A nanobody against a lipocalin-like domain

Picture a patch of beta strands and their neighboring loops, where hydrophobic side chains lie among polar and charged ones. This is the surface our nanobody covers on a lipocalin-like domain-containing protein from Cyclobacteriaceae. Every structure and binding effect we will see is a computational prediction, and none is a laboratory measurement.

Here is the target: MRTVLKYYLIFIFFAFTACTGTDPEDPKKSAEEIAIEKLAGASGSQTWSLDNGGSISKDGIIVTNDFDGFEIRFIANNAGKTYTAKNSNLLFDTNGNWAFSGGNYDKIILSGIQPASNKEISFTVNQDKLRLEFVVPAPQNARVNALAGFYVIDLTILN

And here is the starting nanobody: QVQLQESGGGLVQAGGSLRLSCAASGYTSSIIPTGWYRQAPGKEREFVAAISSAGFLFYADSVKGRFTISRDNAKNTVYLQMNSLKPEDTAVYYCAALSRGGGLRTYWGQGTQVTVSS

Predicted starting complex, target first:
Amino acid sequence: MRTVLKYYLIFIFFAFTACTGTDPEDPKKSAEEIAIEKLAGASGSQTWSLDNGGSISKDGIIVTNDFDGFEIRFIANNAGKTYTAKNSNLLFDTNGNWAFSGGNYDKIILSGIQPASNKEISFTVNQDKLRLEFVVPAPQNARVNALAGFYVIDLTILN
Amino acid sequence: QVQLQESGGGLVQAGGSLRLSCAASGYTSSIIPTGWYRQAPGKEREFVAAISSAGFLFYADSVKGRFTISRDNAKNTVYLQMNSLKPEDTAVYYCAALSRGGGLRTYWGQGTQVTVSS
Repeated sequence: MRTVLKYYLIFIFFAFTACTGTDPEDPKKSAEEIAIEKLAGASGSQTWSLDNGGSISKDGIIVTNDFDGFEIRFIANNAGKTYTAKNSNLLFDTNGNWAFSGGNYDKIILSGIQPASNKEISFTVNQDKLRLEFVVPAPQNARVNALAGFYVIDLTILN
Repeated sequence: QVQLQESGGGLVQAGGSLRLSCAASGYTSSIIPTGWYRQAPGKEREFVAAISSAGFLFYADSVKGRFTISRDNAKNTVYLQMNSLKPEDTAVYYCAALSRGGGLRTYWGQGTQVTVSS
């Protein structure tokens, strides 16, 4: 009967993975699924914070104290990919959407209007640690001048 | 302590090219060189270029299209190819490195002088 149609309807995304297997509960995950799980957790929501030795630098200068209490949460579920952030000193929007940039699942773009939005953000996850790296360009107007620079943000999972 | 060895600086005419190298020693398994900053006399150190842990490239607007950063992971070395050099590029160039697993500090090299004459 129409088992092929059922797989097609459930997972258009799996169309490119047909060469590795067709079982919808195949334990092998795509590179995208692995990256989502690293960033947003197996439950589809994961908060990252400065706890346990996290840090923020701008232009090679530690600025962690200007972002005390910074958190960013990545969410991935059937409704979409969203994020929230708090205590970011207006570097990030309080909420928005996120998406992968490029085909290697190592860069994201955040929607919004704040300086970190609409920039390619390189991310690296190693166990319970997340590194974000990005540039806020030299100011296009005076409002964002204080936040311009090259950022390295090191976070840990908030439990 | 981490030591970063910059090389490749020197005197060059405007329009010329130089290639800077920065290799990490002493902590090569835990430290990765990631970028270049520069400081001209009387000015603050400013960002030039970086290559992220994931390999994404970043450039200051003033050097885009003229400078190229790259990394050789086998040698734990980062390179800066500087083309179409201008007198305004004259500075001491510093390599920056980070801990691979995250960290609280940037490690700095001793710097290499680049002088671009008119």

Numbering runs sequentially along each chain, with no antibody scheme. At the outset, the binder's CDR2 lies along the target's strands around Glu133 and Phe150, CDR3 reaches Arg131 and Asp154, and the framework meets the loop carrying Asp59 and Gly60. Each variant is built on the best design so far, the parent sequence, and compared with it. Mutations are always in the binder.

We begin in CDR2 with S53R. Ser53 rests against the target's Thr124, and its backbone hydrogen-bonds to Glu133. Binding after S53R is predicted to be much weaker. No reliable binding arrangement emerges, perhaps because arginine is too long for this spot and brings positive charge near the target's Arg131. We keep serine.

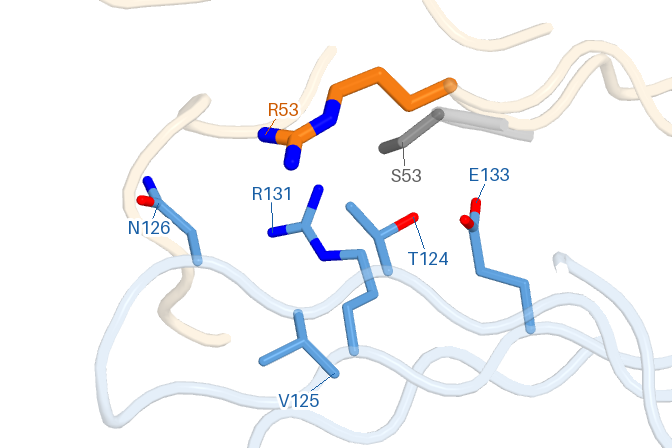
S53R laid onto the parent's pose near Thr124, Arg131 and Glu133, with the old side chain gray, the new one orange and target residues blue. The close-ups each come from a single predicted structure, whose polar contacts are dashed; the discussion ignores those that don't recur across predictions.

Next is L104P, in CDR3, where leucine touches the target's Gly53. Predicted affinity for the target improves greatly. The binder shifts, Pro104 settles against the target's Ser55 and Ile62, and the binder's Phe56 gains contact with Asp106. Leucine may have suited this spot poorly, so that replacing it allows a better overall seating. L104P joins the parent sequence.

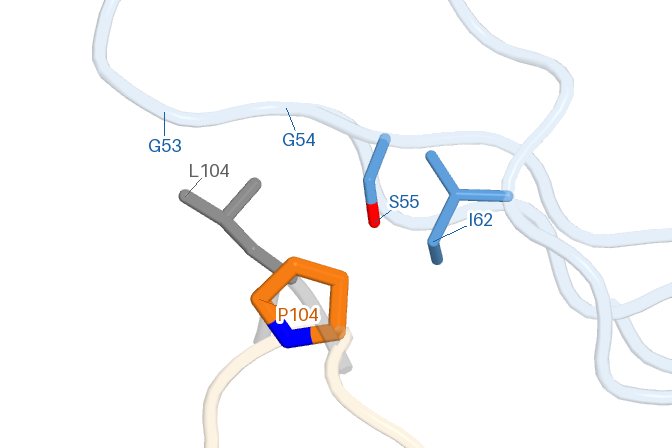
L104P beside the target's Gly53, Ser55 and Ile62.

Now take S52I. In the current parent, this CDR2 serine only grazes the target's Glu133. The variant's modelled affinity, compared with the parent's, is far lower. The nanobody docks differently, with Ile52 against the target's Phe150. A branched hydrophobic side chain probably cannot fit the polar spot that serine occupies, and we drop it.

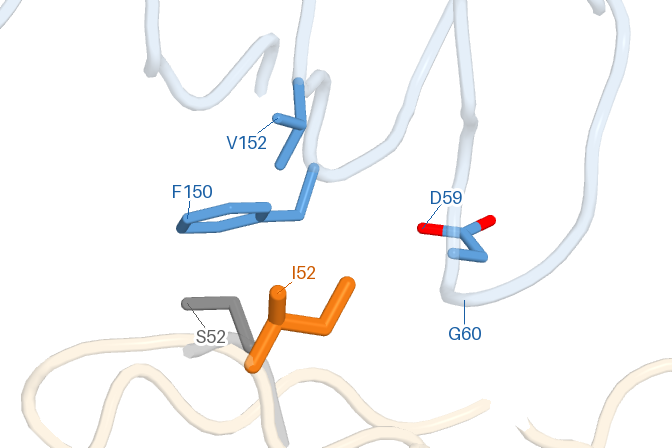
S52I, with the old binder laid onto the new pose, near the target's Asp59, Gly60, Phe150 and Val152.

F58W alters a CDR2 ring that lies across the target's Ser122, Glu133, Phe134, Val135 and Phe150. This variant is likely to bind much less avidly than the parent. Yet tryptophan touches the same residues. Elsewhere, the binder's Phe56 loses Ser122, while Ser52 gains a hydrogen bond to it and Leu98 meets Arg131 and Val152. These contacts don't explain the loss, though the larger ring may fit less comfortably. Phenylalanine stays.

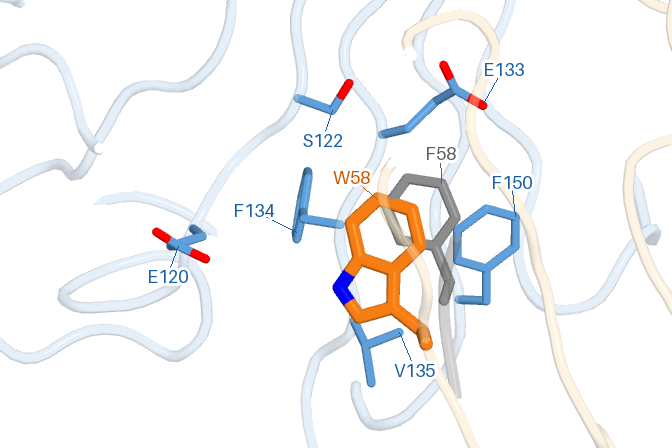
F58W among the target's Ser122, Glu133, Phe134, Val135 and Phe150.

With L98G we change a CDR3 leucine that has no steady target contact in this parent. In the predictions, L98G appears highly detrimental to binding, and no convincing complex forms. Glycine removes the side chain and loosens the backbone, so leucine may be supporting the loop's shape. We retain it.

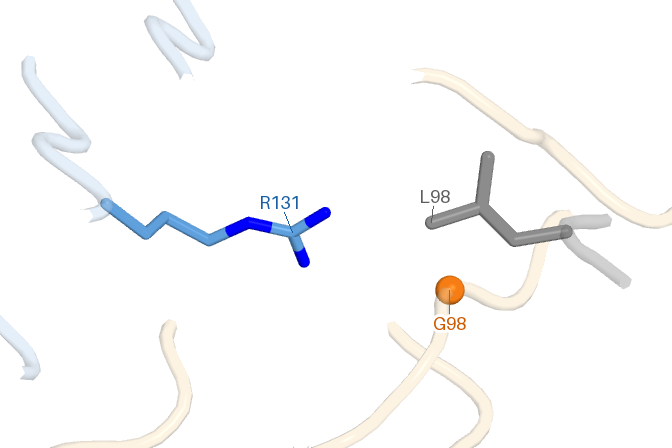
L98G near the target's Arg131.

R100Q and G101Y come together, at CDR3 positions that make no lasting contact with the target. Binding after the pair is predicted to be stronger. The Gln100 backbone hydrogen-bonds to the target's Arg131, and Tyr101 brushes Arg131 and Asp154. Removing a positive charge near Arg131 could help, as could replacing a flexible glycine, but we cannot separate the two. Both enter the parent sequence.

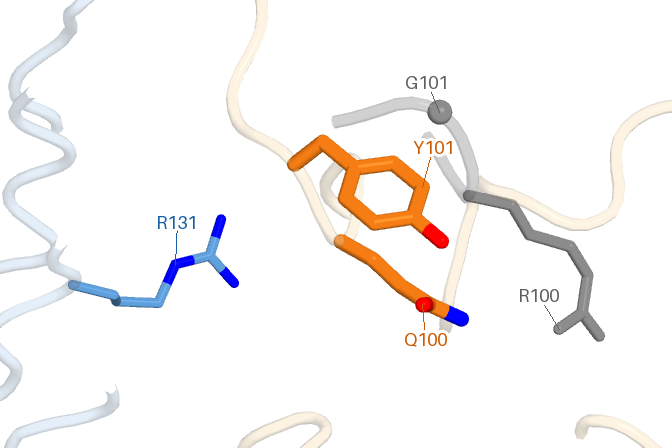
R100Q and G101Y, with the old binder laid onto the new pose, beside the target's Arg131.

Back in CDR2, we have F56N with F58R. Phe56 touches the target's Asp106, Lys107, Ser122 and Phe123, while Phe58 covers its patch around Val135 and Phe150. Computed affinity worsens. The binder shifts, putting Asn56 on Phe150 and Arg58 by Gly149, in a salt bridge with Asp59. The binder's Thr34 and Tyr37 find new hydrogen bonds to the target's Asp59–Gly60 loop, but Tyr37 and Thr106 lose theirs to Gly60, and Phe47 leaves Phe150. The new polar contacts apparently cannot replace the aromatic ones. We keep neither mutation, and cannot blame either alone.

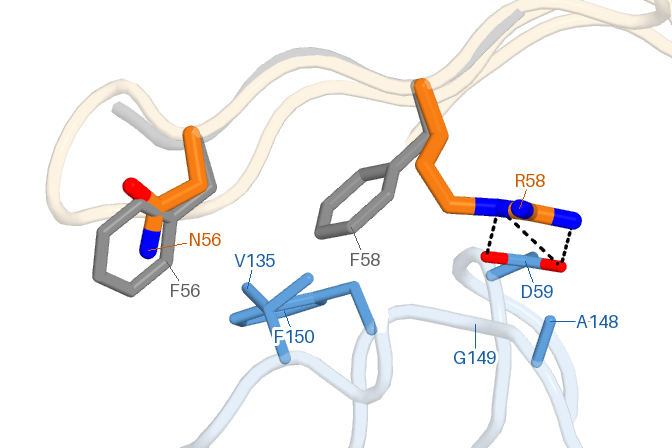
F56N and F58R, with the old binder laid onto the new pose, near the target's Asp59, Gly149 and Phe150.

Consider G102R with T106R, both in CDR3. Gly102 skims the target's Ser55, Arg131 and Asp154, while Thr106 sits against Gly60 and hydrogen-bonds to its backbone. This variant's predicted affinity is far below the parent's. Arg102 finds no steady partner, and Arg106 still touches Gly60 but hydrogen-bonds to Ser57 instead. Crowding, repulsion from Arg131 or the lost backbone bond could each contribute. The pair is set aside.

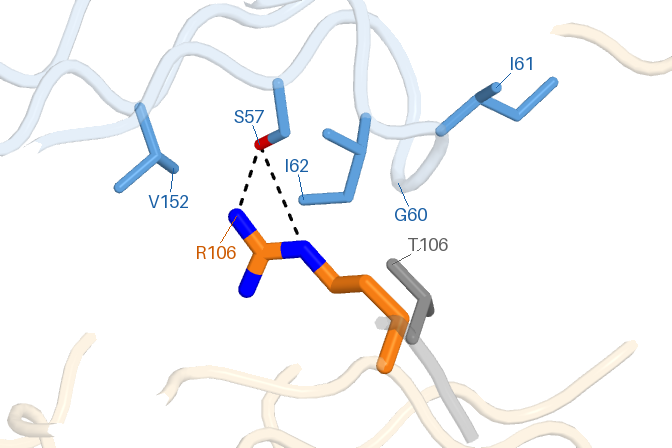
T106R near the target's Ser57, Gly60 and Ile62.

R105K changes a CDR3 arginine in slight contact with the target's Ile62. The variant is expected to bind about as well as the parent. Lysine makes the same glancing contact, and the binder's Gly103 gains a backbone hydrogen bond to Ser55. Either long, positive side chain seems to serve, and the parent stands.

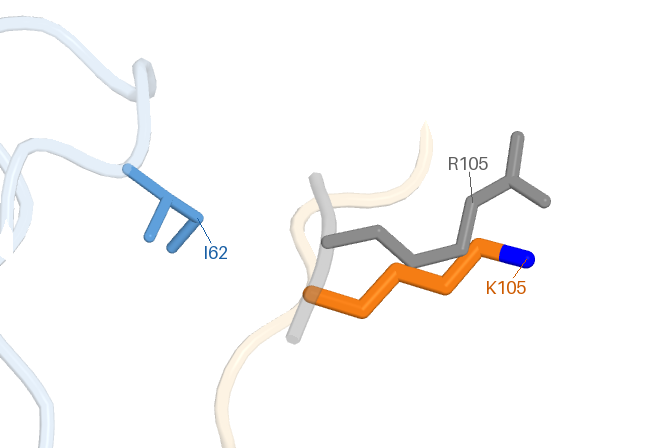
R105K beside the target's Ile62.

Now L57P, at a CDR2 leucine with no steady hold on the target. In the model, L57P appears beneficial to binding. Proline makes no steady contact either, but its neighbors adjust. The binder's Ser52 hydrogen-bonds to Ser122 and rests on Glu133, and Ser53 hydrogen-bonds to Arg131, while Phe56 gives up Asp106 and Ser122. Proline restricts the backbone, which may position the serines better. We carry L57P forward.

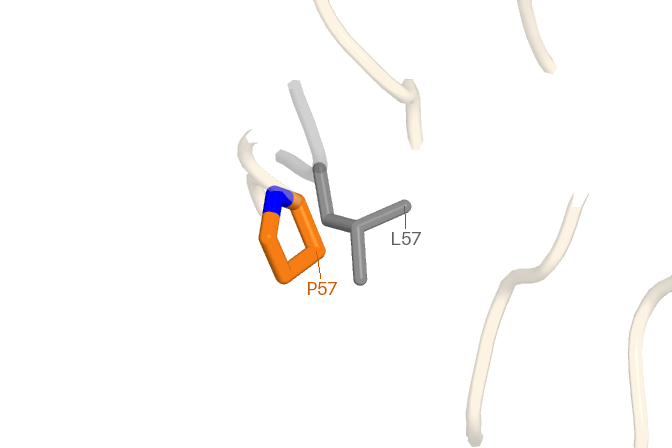
L57P, with no target residue close enough to be drawn.

G103T replaces a CDR3 glycine that just reaches the target's Asp154. Predicted binding after G103T is about the same. Threonine makes no steady contact, which suggests that the light touch on Asp154 matters little. The parent keeps glycine.

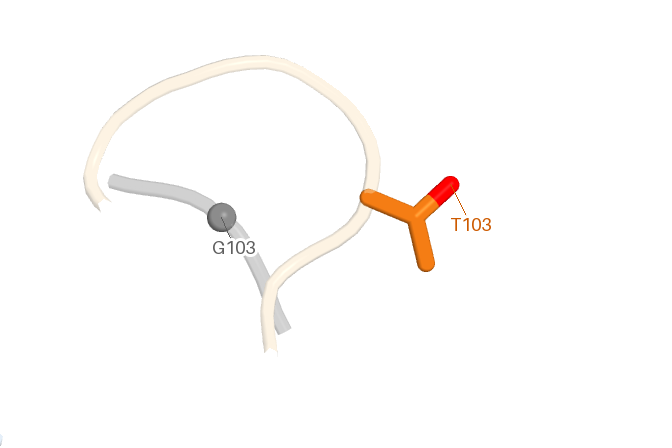
G103T, with the old binder laid onto the new pose and no target residue close enough to be drawn.

P104M revisits the proline, now resting on the target's Ile62. Modelled affinity is maintained. Methionine spreads over Ser55, Ser57, Ile62, Val152 and Asp154, and the binder's Phe56 picks up Glu120. Notice that a wider footprint brings no predicted gain, possibly because pinning down a flexible side chain has a cost. Proline remains.

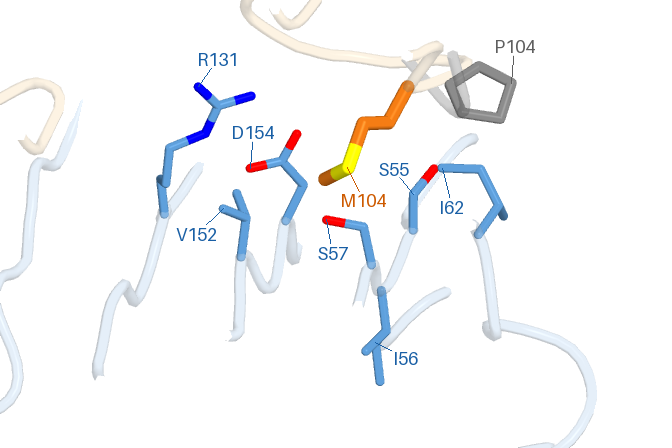
P104M among the target's Ser55, Ser57, Ile62, Val152 and Asp154.

Next come L98M and S99T. Leu98 now touches the target's Val152, and the Ser99 backbone hydrogen-bonds to Arg131. The variant's affinity seems, by prediction, to match the parent's. Both contacts survive, and the binder's Phe56 reaches Glu120. Methionine plausibly supplies the bulk that glycine lacked, while threonine offers the same backbone as serine. Neither is adopted.

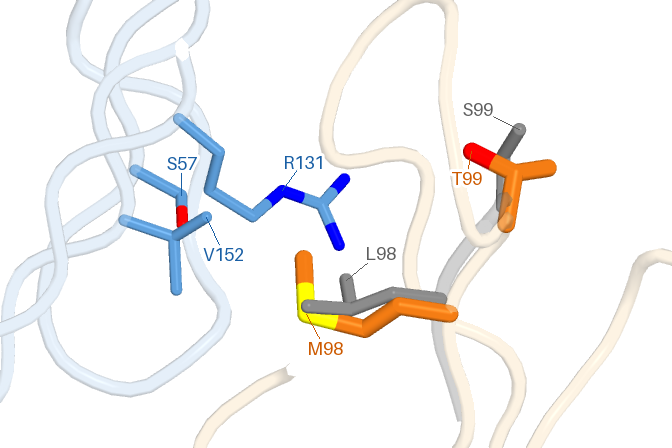
L98M and S99T near the target's Arg131 and Val152.

T106S alters the threonine that leans on the target's Gly60 and hydrogen-bonds to its backbone. This variant is likely to bind about as avidly as the parent. Serine keeps the bond but loses the close packing, suggesting that the hydroxyl matters more than the methyl group. We stay with threonine.

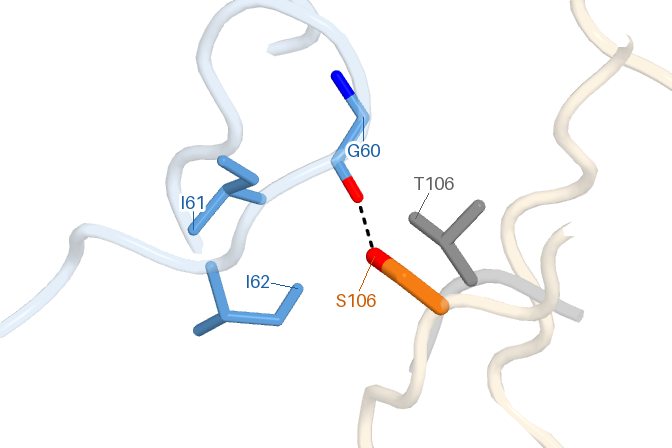
T106S beside the target's Gly60, Ile61 and Ile62.

Y101F removes the hydroxyl from a tyrosine that now lies against the target's Asn126. In the calculations, Y101F appears inconsequential for binding. The ring touches Lys129 instead, and the binder's Gly102 gains a backbone hydrogen bond to Asp154. The hydroxyl looks dispensable, but without a gain the parent is unchanged.

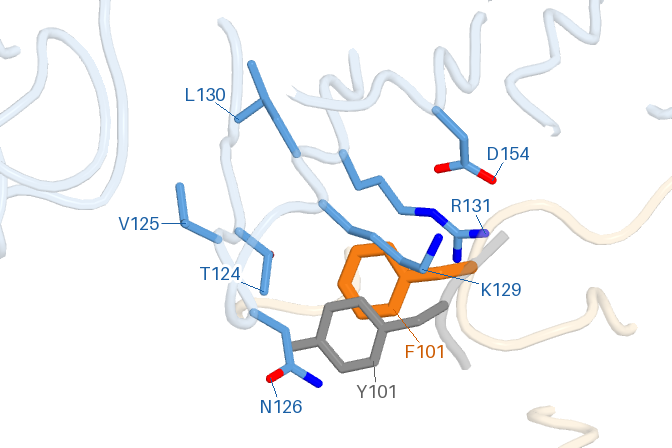
Y101F near the target's Asn126, Lys129 and Arg131.

P104D puts a negative charge where proline meets the target's Ile62. Binding after P104D is predicted to be about the same. Aspartate only brushes Ile62, while the binder's Tyr101 gains contact with Asp154. Since methionine and aspartate both serve in this parent, the earlier gain may owe more to losing leucine than to proline itself. We keep the parent.

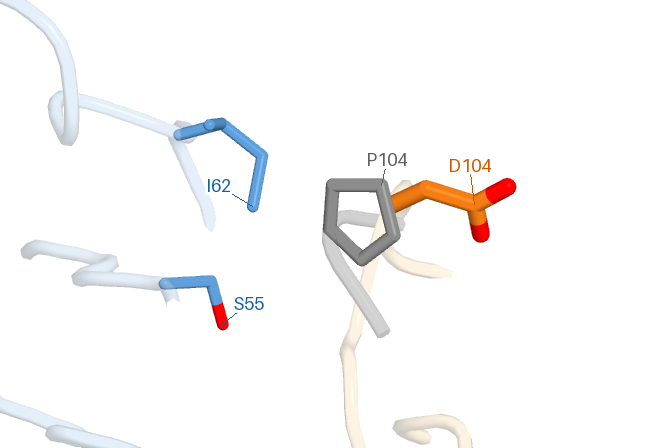
P104D beside the target's Ser55 and Ile62.

Our best design therefore carries L57P, R100Q, G101Y and L104P. Its interface is modelled with confidence, and it is predicted to bind far better than the starting nanobody.

Its sequence is: QVQLQESGGGLVQAGGSLRLSCAASGYTSSIIPTGWYRQAPGKEREFVAAISSAGFPFYADSVKGRFTISRDNAKNTVYLQMNSLKPEDTAVYYCAALSQYGGPRTYWGQGTQVTVSS

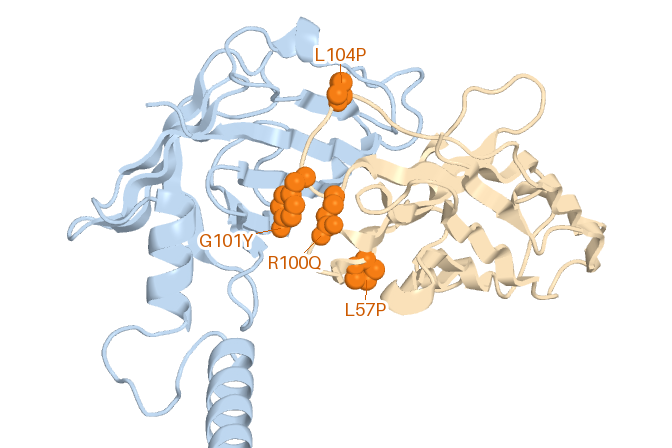
The final complex, with the target pale blue, the binder pale orange and the side chains that differ from the start as orange spheres.

So what does this target want? The predictions favor aromatic cover for its Val135 and Phe150, supplied by the binder's Phe47 and Phe58, with Phe56 nearby on Lys107. They favor small polar side chains at binder positions 52 and 53, hydrogen-bonding to the target's Ser122, Arg131 and Glu133, and proline at 57 behind them.

In CDR3, the predictions favor leucine or methionine at 98 against the target's Val152, and backbone hydrogen bonds from 99 and 100 to Arg131. Glutamine at 100 paired with an aromatic ring at 101 suits this stretch. A small hydroxyl side chain at 106 holds the target's Gly60 backbone, alongside the framework's Tyr37 and Trp108. Position 104 accepts proline, methionine or aspartate, and there is some latitude at 103 and 105.

What the predictions disfavor is isoleucine at 52, arginine at 53, tryptophan at 58, glycine at 98 and the original leucine at 104. They also argue against making 56 and 58 polar together, or placing arginines at both 102 and 106.